# Shaping a nanobody against a SipL SPOCS domain-containing protein

The starting design is a nanobody that rests all three CDR loops against its target, a SipL SPOCS domain-containing protein. The structures and effects on binding described here are a prediction model's presumably sensible guesses, not measurements.

Target: MSNPIMLSNTIRMSDNKIKAKDLVLTGKVFFESEDFVLRGVKINFRYDGGKKTDIIDSISYSCVDPLTFNSVTFKVNTTKPVIEQDTIDKATEAIHLNIPIDEAIIKIYKLEFGMVFLSITVPFVKLSEN

Starting nanobody: QVQLVESGGGLVRPGGSLRLSCAASGSTFSSNTMGWYRQAPGKQRELVARIAPRGSTNYADSVKGRFTISRDNAKNAVYLQMNSLKPEDTAVYYCNAIDLGPDIADYWGQGTQVTVSS

Predicted structure:
Amino acid sequence: MSNPIMLSNTIRMSDNKIKAKDLVLTGKVFFESEDFVLRGVKINFRYDGGKKTDIIDSISYSCVDPLTFNSVTFKVNTTKPVIEQDTIDKATEAIHLNIPIDEAIIKIYKLEFGMVFLSITVPFVKLSEN
Amino acid sequence: QVQLVESGGGLVRPGGSLRLSCAASGSTFSSNTMGWYRQAPGKQRELVARIAPRGSTNYADSVKGRFTISRDNAKNAVYLQMNSLKPEDTAVYYCNAIDLGPDIADYWGQGTQVTVSS
Repeated sequence: MSNPIMLSNTIRMSDNKIKAKDLVLTGKVFFESEDFVLRGVKINFRYDGGKKTDIIDSISYSCVDPLTFNSVTFKVNTTKPVIEQDTIDKATEAIHLNIPIDEAIIKIYKLEFGMVFLSITVPFVKLSEN
Repeated sequence: QVQLVESGGGLVRPGGSLRLSCAASGSTFSSNTMGWYRQAPGKQRELVARIAPRGSTNYADSVKGRFTISRDNAKNAVYLQMNSLKPEDTAVYYCNAIDLGPDIADYWGQGTQVTVSS
């Protein structure tokens, strides 16, 4: 199914039958773009007992959607970024990432006063060719 | 540093078609998000359609299925094909370019009038 997966037209976030952590959405629900403007890259390290380790847990890519101009962050569970922040900082033109948005897993991780905070994980990202 | 010039507006009967063109001059056209906006008298300017540098598009709900945005990077041009025109489509149509590089900039054309009337 290429459209969003709906369990029921009556699913409610406050319903005890379905909790927010159990709701998984596809990327096409939120995005018409598949190519995003890259703004930043962050290495996420694993914490163990509240202490940072040197084990890389994931890479986060801070992007701008070129159709809506909204900021969006994509996480990839890999250990090596496709580009270093220093390279991004020196760029004179926009850097584009191709995102396999159809394979994005979007989870709600926080609800706070009418705001929904999303975690967006994709299996990979690719620097777009000019 | 980008100049945008719209053309193709005019008077057309309901159900008719028009094609708007926007010629861009300046650097980095292929890197810009291009868009069409419209403003009717007494109303706020509204988005009609956008096309990203890599070709993804979005449309206002009121024009989906009737209007098509396209771009020709070799000609530095963006187009709006408008079919099945309605009186509610009457407005001044503006071309817009957004450069999402490190120095964000936006640019607007002068507008072209579209009138849909019997």

Numbering runs sequentially along each chain, without an antibody scheme. The interface centres on a hydrophobic patch of target Pro66, Leu67 and Phe69. Binder Thr33 (CDR1) and Arg50 (CDR2) hydrogen-bond to its backbone, while Ile98 and Leu100 (CDR3) supply nonpolar contact. To one side, binder Arg54 forms a salt bridge with target Asp35.

Each mutant is built from and compared with the template, the best design so far. All substitutions are in the binder.

## The loops around target Pro66 and Phe69

The first mutant is A52V/S56A/G101D/P102L. In CDR2, Ala52 lies against target Pro66 and Leu67, and Ser56 against the same leucine. In CDR3, Gly101 grazes target Arg39, Glu93 and Ala94, while Pro102 meets target Thr92 and Glu93. The substitutions are predicted to destabilize the complex greatly. No reliable binding arrangement emerges, so contacts cannot identify the cause.

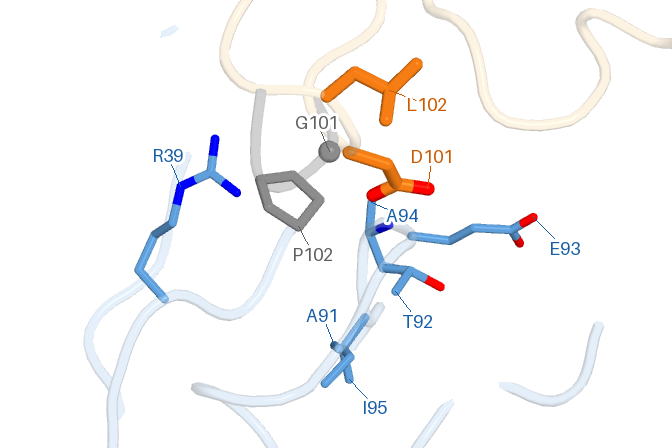
P102L/G101D overlaid on the template's pose near target Arg39, Thr92 and Glu93, with old side chains gray, new ones orange and target residues blue. The close-ups each come from a single predicted structure, whose polar contacts are dashed; only those that persist from model to model count as bonds in the text.

R50H/L100V alters two central residues. Arg50 bonds to the backbone of target Leu67 and touches Phe69; binder Leu100 covers target Val37, Pro66 and Phe69, and its backbone bonds to target Arg39. This pair is expected to hurt badly, and the binder's position becomes uncertain. The new side chains may fit the patch poorly.

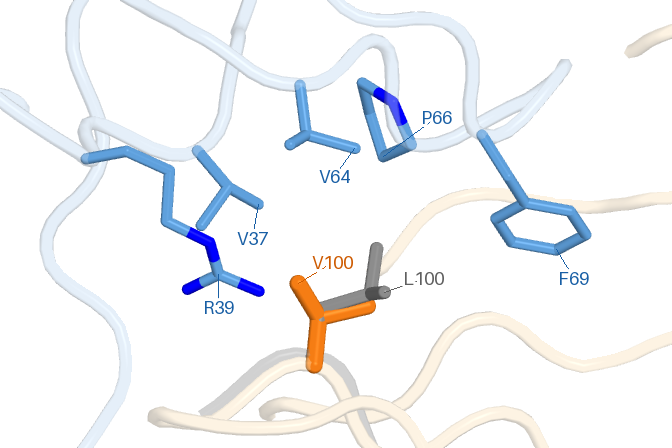
L100V on the template's pose, beside target Val37, Pro66 and Phe69.

R50S/A52H/G101Y/P102N replaces two CDR2 residues touching target Leu67 and the CDR3 pair near target Glu93. The modelled interface deteriorates severely, leaving no dependable pose. Glycine and proline strongly influence loop shape, so CDR3 may be distorted, although the CDR2 changes could equally be responsible.

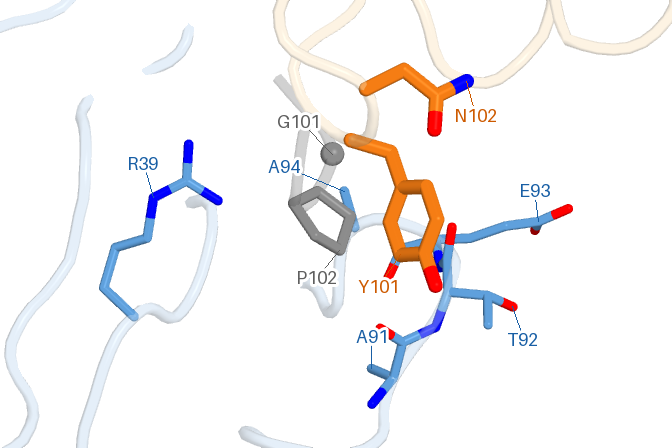
G101Y/P102N on the template's pose, near target Arg39, Thr92 and Glu93.

In T33L/I104V, the original threonine bonds to the backbone of target Pro66 and touches Phe69, whereas the CDR3 isoleucine only brushes target Arg39. A large destabilization is predicted, with no trustworthy placement. Leucine cannot make the threonine's side-chain hydrogen bond, which may contribute.

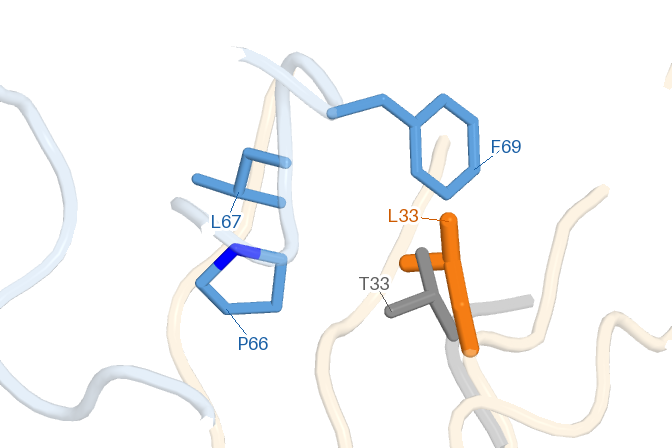
T33L beside target Pro66, Leu67 and Phe69.

I98V/I104L changes two CDR3 isoleucines, the first resting on target Phe69 and the second skimming target Arg39. The modelled interface improves, and this mutant becomes the template.

Val98 keeps its contact with target Phe69, and Leu104 now joins it. The Gly101 backbone gains a hydrogen bond to target Arg39, Pro102 leaves target Thr92 and Glu93, and Ser56 shifts from target Leu67 to target Ser33. The smaller valine may leave room for leucine to approach the ring, but neither substitution is tested alone.

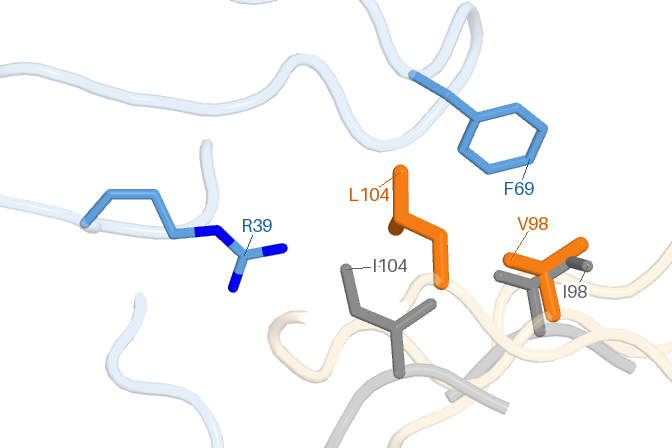
I98V/I104L with target Arg39 and Phe69.

## CDR2 along target Leu67, and the CDR3 flank

I51S/A52E/T57E/V98I restores isoleucine beside target Phe69 and alters three CDR2 positions. Ala52 sits against target Pro66 and Leu67; binder Ile51 and Thr57 just reach that leucine, with Thr57 also near target Glu32. The combination is expected to hurt greatly, and no clear pose results. Plausibly, Glu52 forces a charge onto a nonpolar surface while Glu57 repels the target's glutamate.

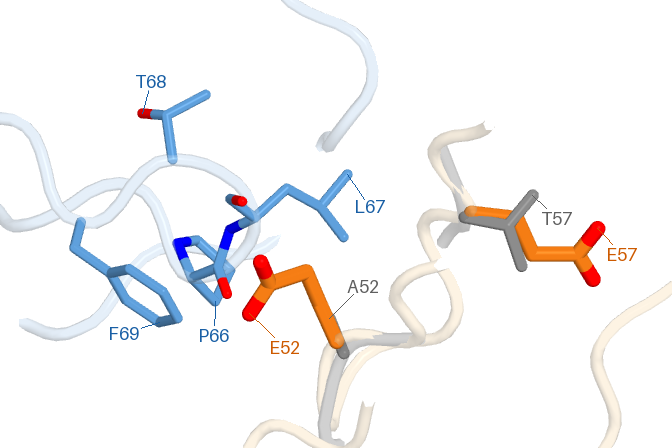
A52E/T57E on the template's pose, near target Pro66 and Leu67.

A52D/L104D puts aspartate in place of the alanine on target Pro66 and Leu67 and the leucine on target Phe69. It is predicted to destabilize the complex severely. The binder cannot be placed reliably, probably because burying carboxylates against hydrophobic residues strips away their water without compensation.

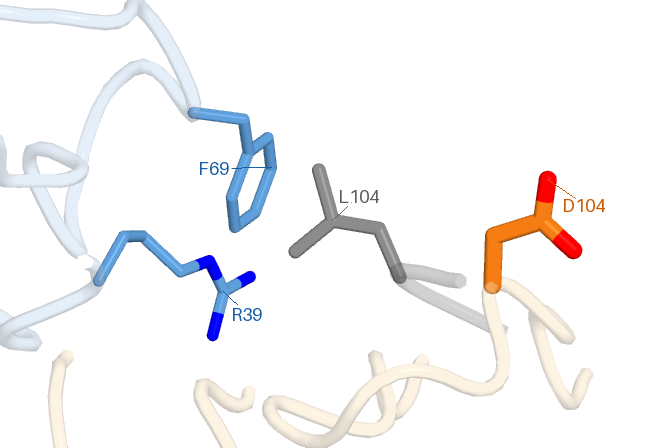
L104D on the template's pose, beside target Arg39 and Phe69.

N58S/G101N replaces CDR2 Asn58, which leans on target Leu67, and Gly101, whose backbone bonds to target Arg39. The modelled interface deteriorates sharply. Ser58 only grazes target Glu32 and Leu67, Asn101 makes no lasting contact, and Leu104 leaves target Phe69. New contacts from Arg54 to target His96 and Ser56 to target Leu67 do not compensate. Serine may be too short, and CDR3 may need glycine's backbone freedom.

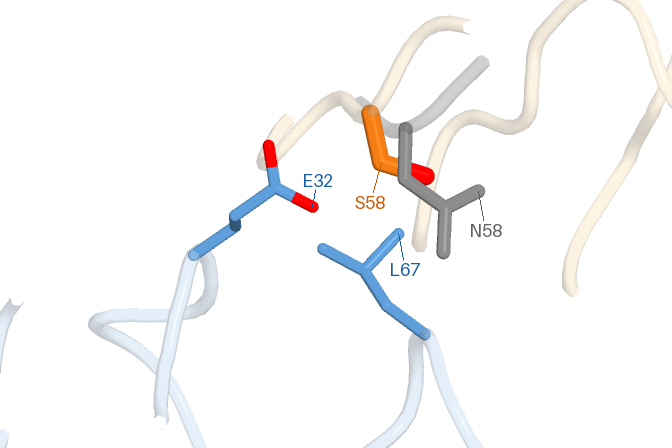
N58S with target Glu32 and Leu67.

R50Q/A52I/R54A/L104M changes three residues on the hydrophobic patch, plus Arg54. In this template, that arginine lies against target Asp35 and hydrogen-bonds to target Asn130 and the Glu129 backbone. The set is expected to hurt substantially and yields no credible pose. Losing both arginines may remove polar anchors and weaken attraction to the site's acidic rim.

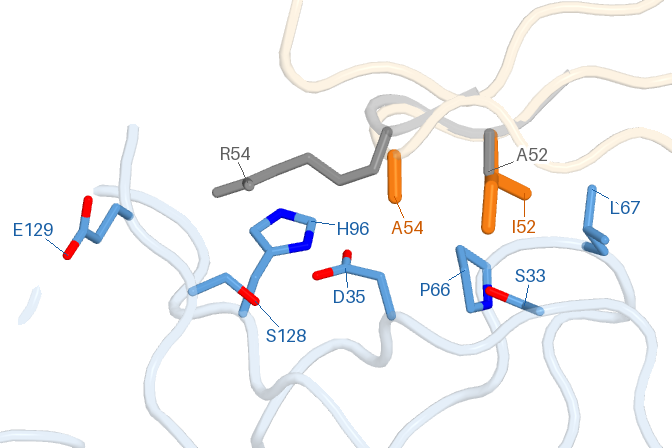
R54A/A52I on the template's pose, near target Asp35, Pro66, Leu67 and Glu129.

## Hydrogen bonds to the target backbone

T33S/A52R alters two neighbours of target Pro66: the threonine bonded to its backbone and the alanine resting against it. The complex is predicted to be much less stable, with its geometry unresolved. Serine keeps a hydroxyl but loses a methyl group, and arginine is probably too bulky for the alanine's space.

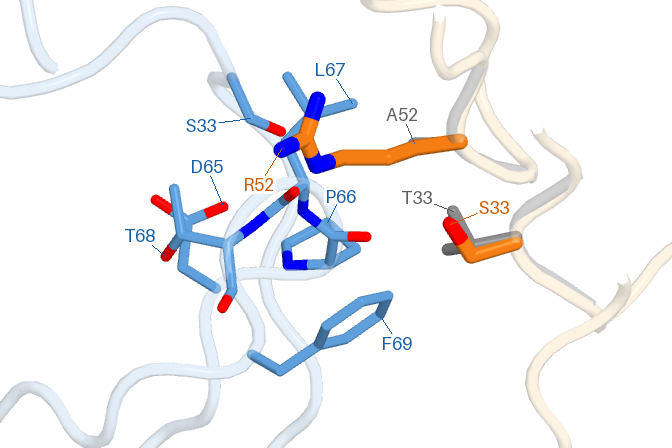
A52R/T33S on the template's pose, beside target Pro66, Leu67 and Phe69.

T33N/R50Q/S56D/T57I replaces the residues bonded to the backbones of target Pro66 and Leu67, along with Ser56 on target Ser33 and Thr57 near target Glu32. The modelled interface deteriorates drastically, and no firm pose remains. The amides can donate hydrogen bonds but may lack the necessary geometry, while Asp56 brings negative charge toward an acidic stretch.

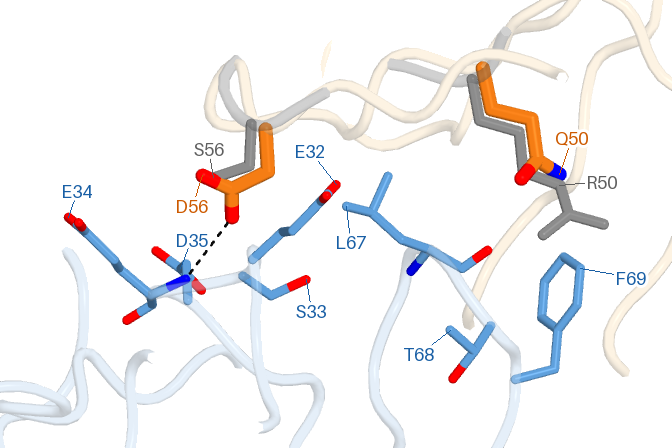
S56D/R50Q with target Glu32, Ser33, Asp35, Leu67 and Phe69.

## The hydrophobic centre and the acidic rim

I51P/L100I changes Ile51, at the fringe of target Leu67, and Leu100, which spans target Val37, Pro66 and Phe69. These substitutions are expected to hurt considerably, leaving the docking uncertain. Isoleucine, like the valine tried earlier, branches close to the backbone and may not reproduce leucine's fit. Proline could also disrupt the strand entering CDR2.

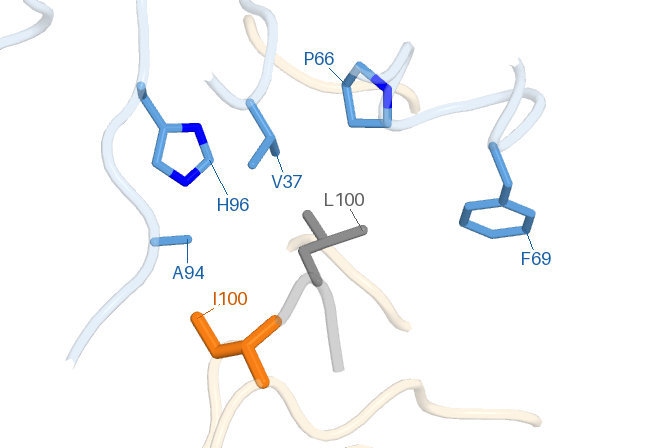
L100I on the template's pose, among target Val37, Pro66 and Phe69.

R54I/V98R removes the arginine beside target Asp35 and introduces one where valine touches target Phe69. Strong destabilization is predicted, without a reliable pose. Both positions seem mismatched, with a nonpolar group facing the acidic rim and a long charged one crowding the hydrophobic centre.

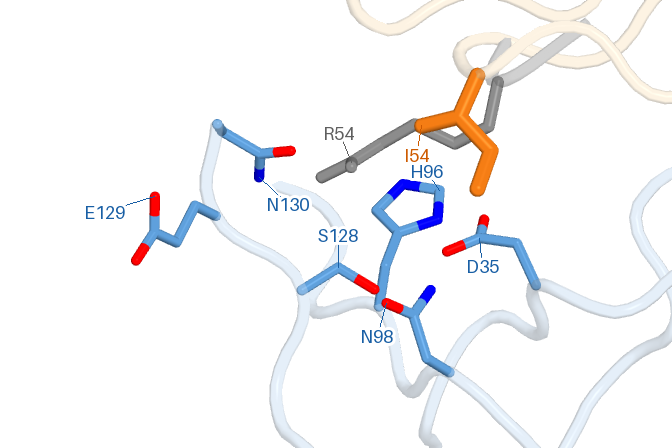
R54I near target Asp35, His96, Glu129 and Asn130.

R50Y/A52V/R54Y/T57N is confined to CDR2, changing three residues around target Leu67 and the arginine at target Asp35. The modelled interface deteriorates greatly, and its contacts cannot be read with confidence. Tyrosines probably cannot replace the arginines' charge and flexible reach, and position 52 is again enlarged.

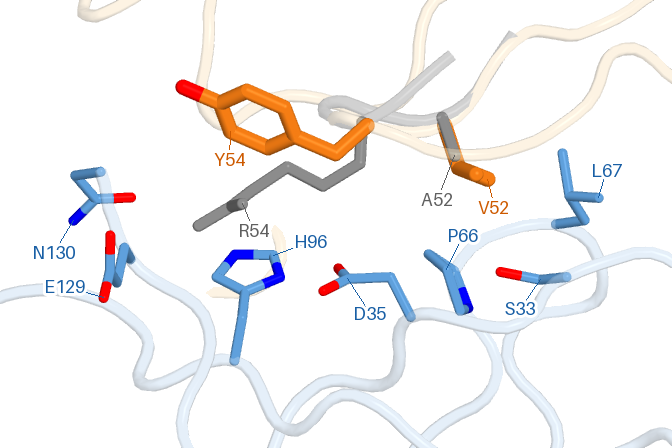
R54Y/A52V on the template's pose, near target Asp35, Pro66 and Leu67.

I51L/V98L places leucine at one position that skims target Leu67 and another that touches target Phe69. The pair is predicted to destabilize the complex markedly. Leu51 has no persistent contact, and Ser56 regains target Leu67. Leu98 still meets target Phe69, but binder Leu100 and Leu104 both lose it, suggesting that leucine's shape at position 98 displaces its neighbours.

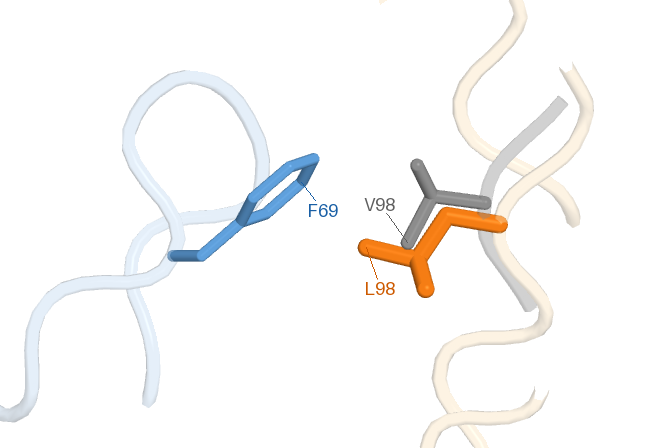
V98L beside target Phe69.

In S31N/R54K/N58L/D106Q, neither Ser31 (CDR1) nor Asp106 (CDR3) starts with a consistent contact. Arg54 engages target Asp35, Glu129 and Asn130, and Asn58 touches target Leu67. The combination is expected to help, and all four substitutions are kept.

Lys54 retains target Asp35 and the bond to the Glu129 backbone, adding target His96 but lacking the Asn130 bond. Leu58 rests on target Leu67, Asn31 lightly brushes target Ala94 and His96, and Gln106 still has no steady partner. Leucine may suit the nonpolar patch better, and removing a negative charge may favor an acidic site, but the contributions cannot be separated.

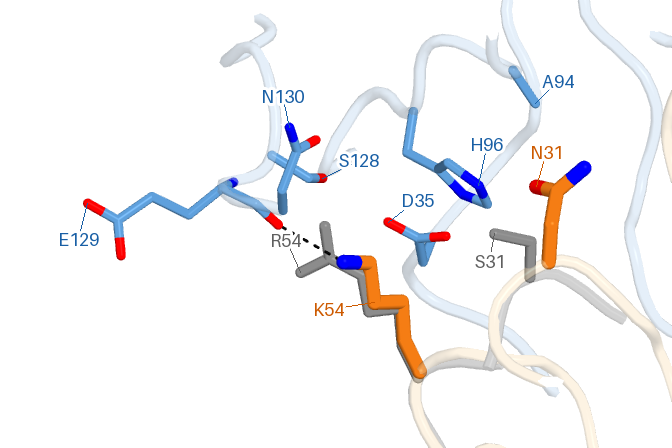
R54K/S31N with target Asp35, Ala94, His96 and Glu129.

## The whole interface

The best design overall carries S31N/R54K/N58L/I98V/I104L/D106Q. Its confidently modelled interface improves on the starting one and includes a hydrogen bond from Ser56 to target Ser33.

Final nanobody: QVQLVESGGGLVRPGGSLRLSCAASGSTFSNNTMGWYRQAPGKQRELVARIAPKGSTLYADSVKGRFTISRDNAKNAVYLQMNSLKPEDTAVYYCNAVDLGPDLAQYWGQGTQVTVSS

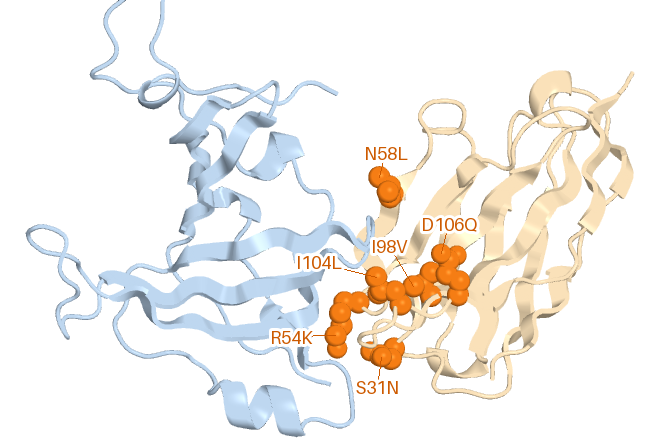
The final complex, with the target pale blue, the binder pale orange and side chains that differ from the start as orange spheres.

The predictions favor a closely fitted hydrophobic cover for target Pro66, Leu67 and Phe69. On the binder, this means Val98, Leu100 and Leu104 around the aromatic ring, with a small Ala52 and a side chain such as Leu58 against the target's leucine. Hydrogen bonds from Thr33, Arg50 and the backbones of Leu100 and Gly101 frame this cover, while lysine or arginine at position 54 faces target Asp35.

Because every mutant combines substitutions, the rules for single positions remain inferences. The predictions argue against bulk or charge at binder position 52, charge at 98 or 104, and replacing Thr33, Arg50 or Gly101. Shape appears to matter as much as hydrophobicity, so leucine at 98 and valine or isoleucine at 100 are also best avoided.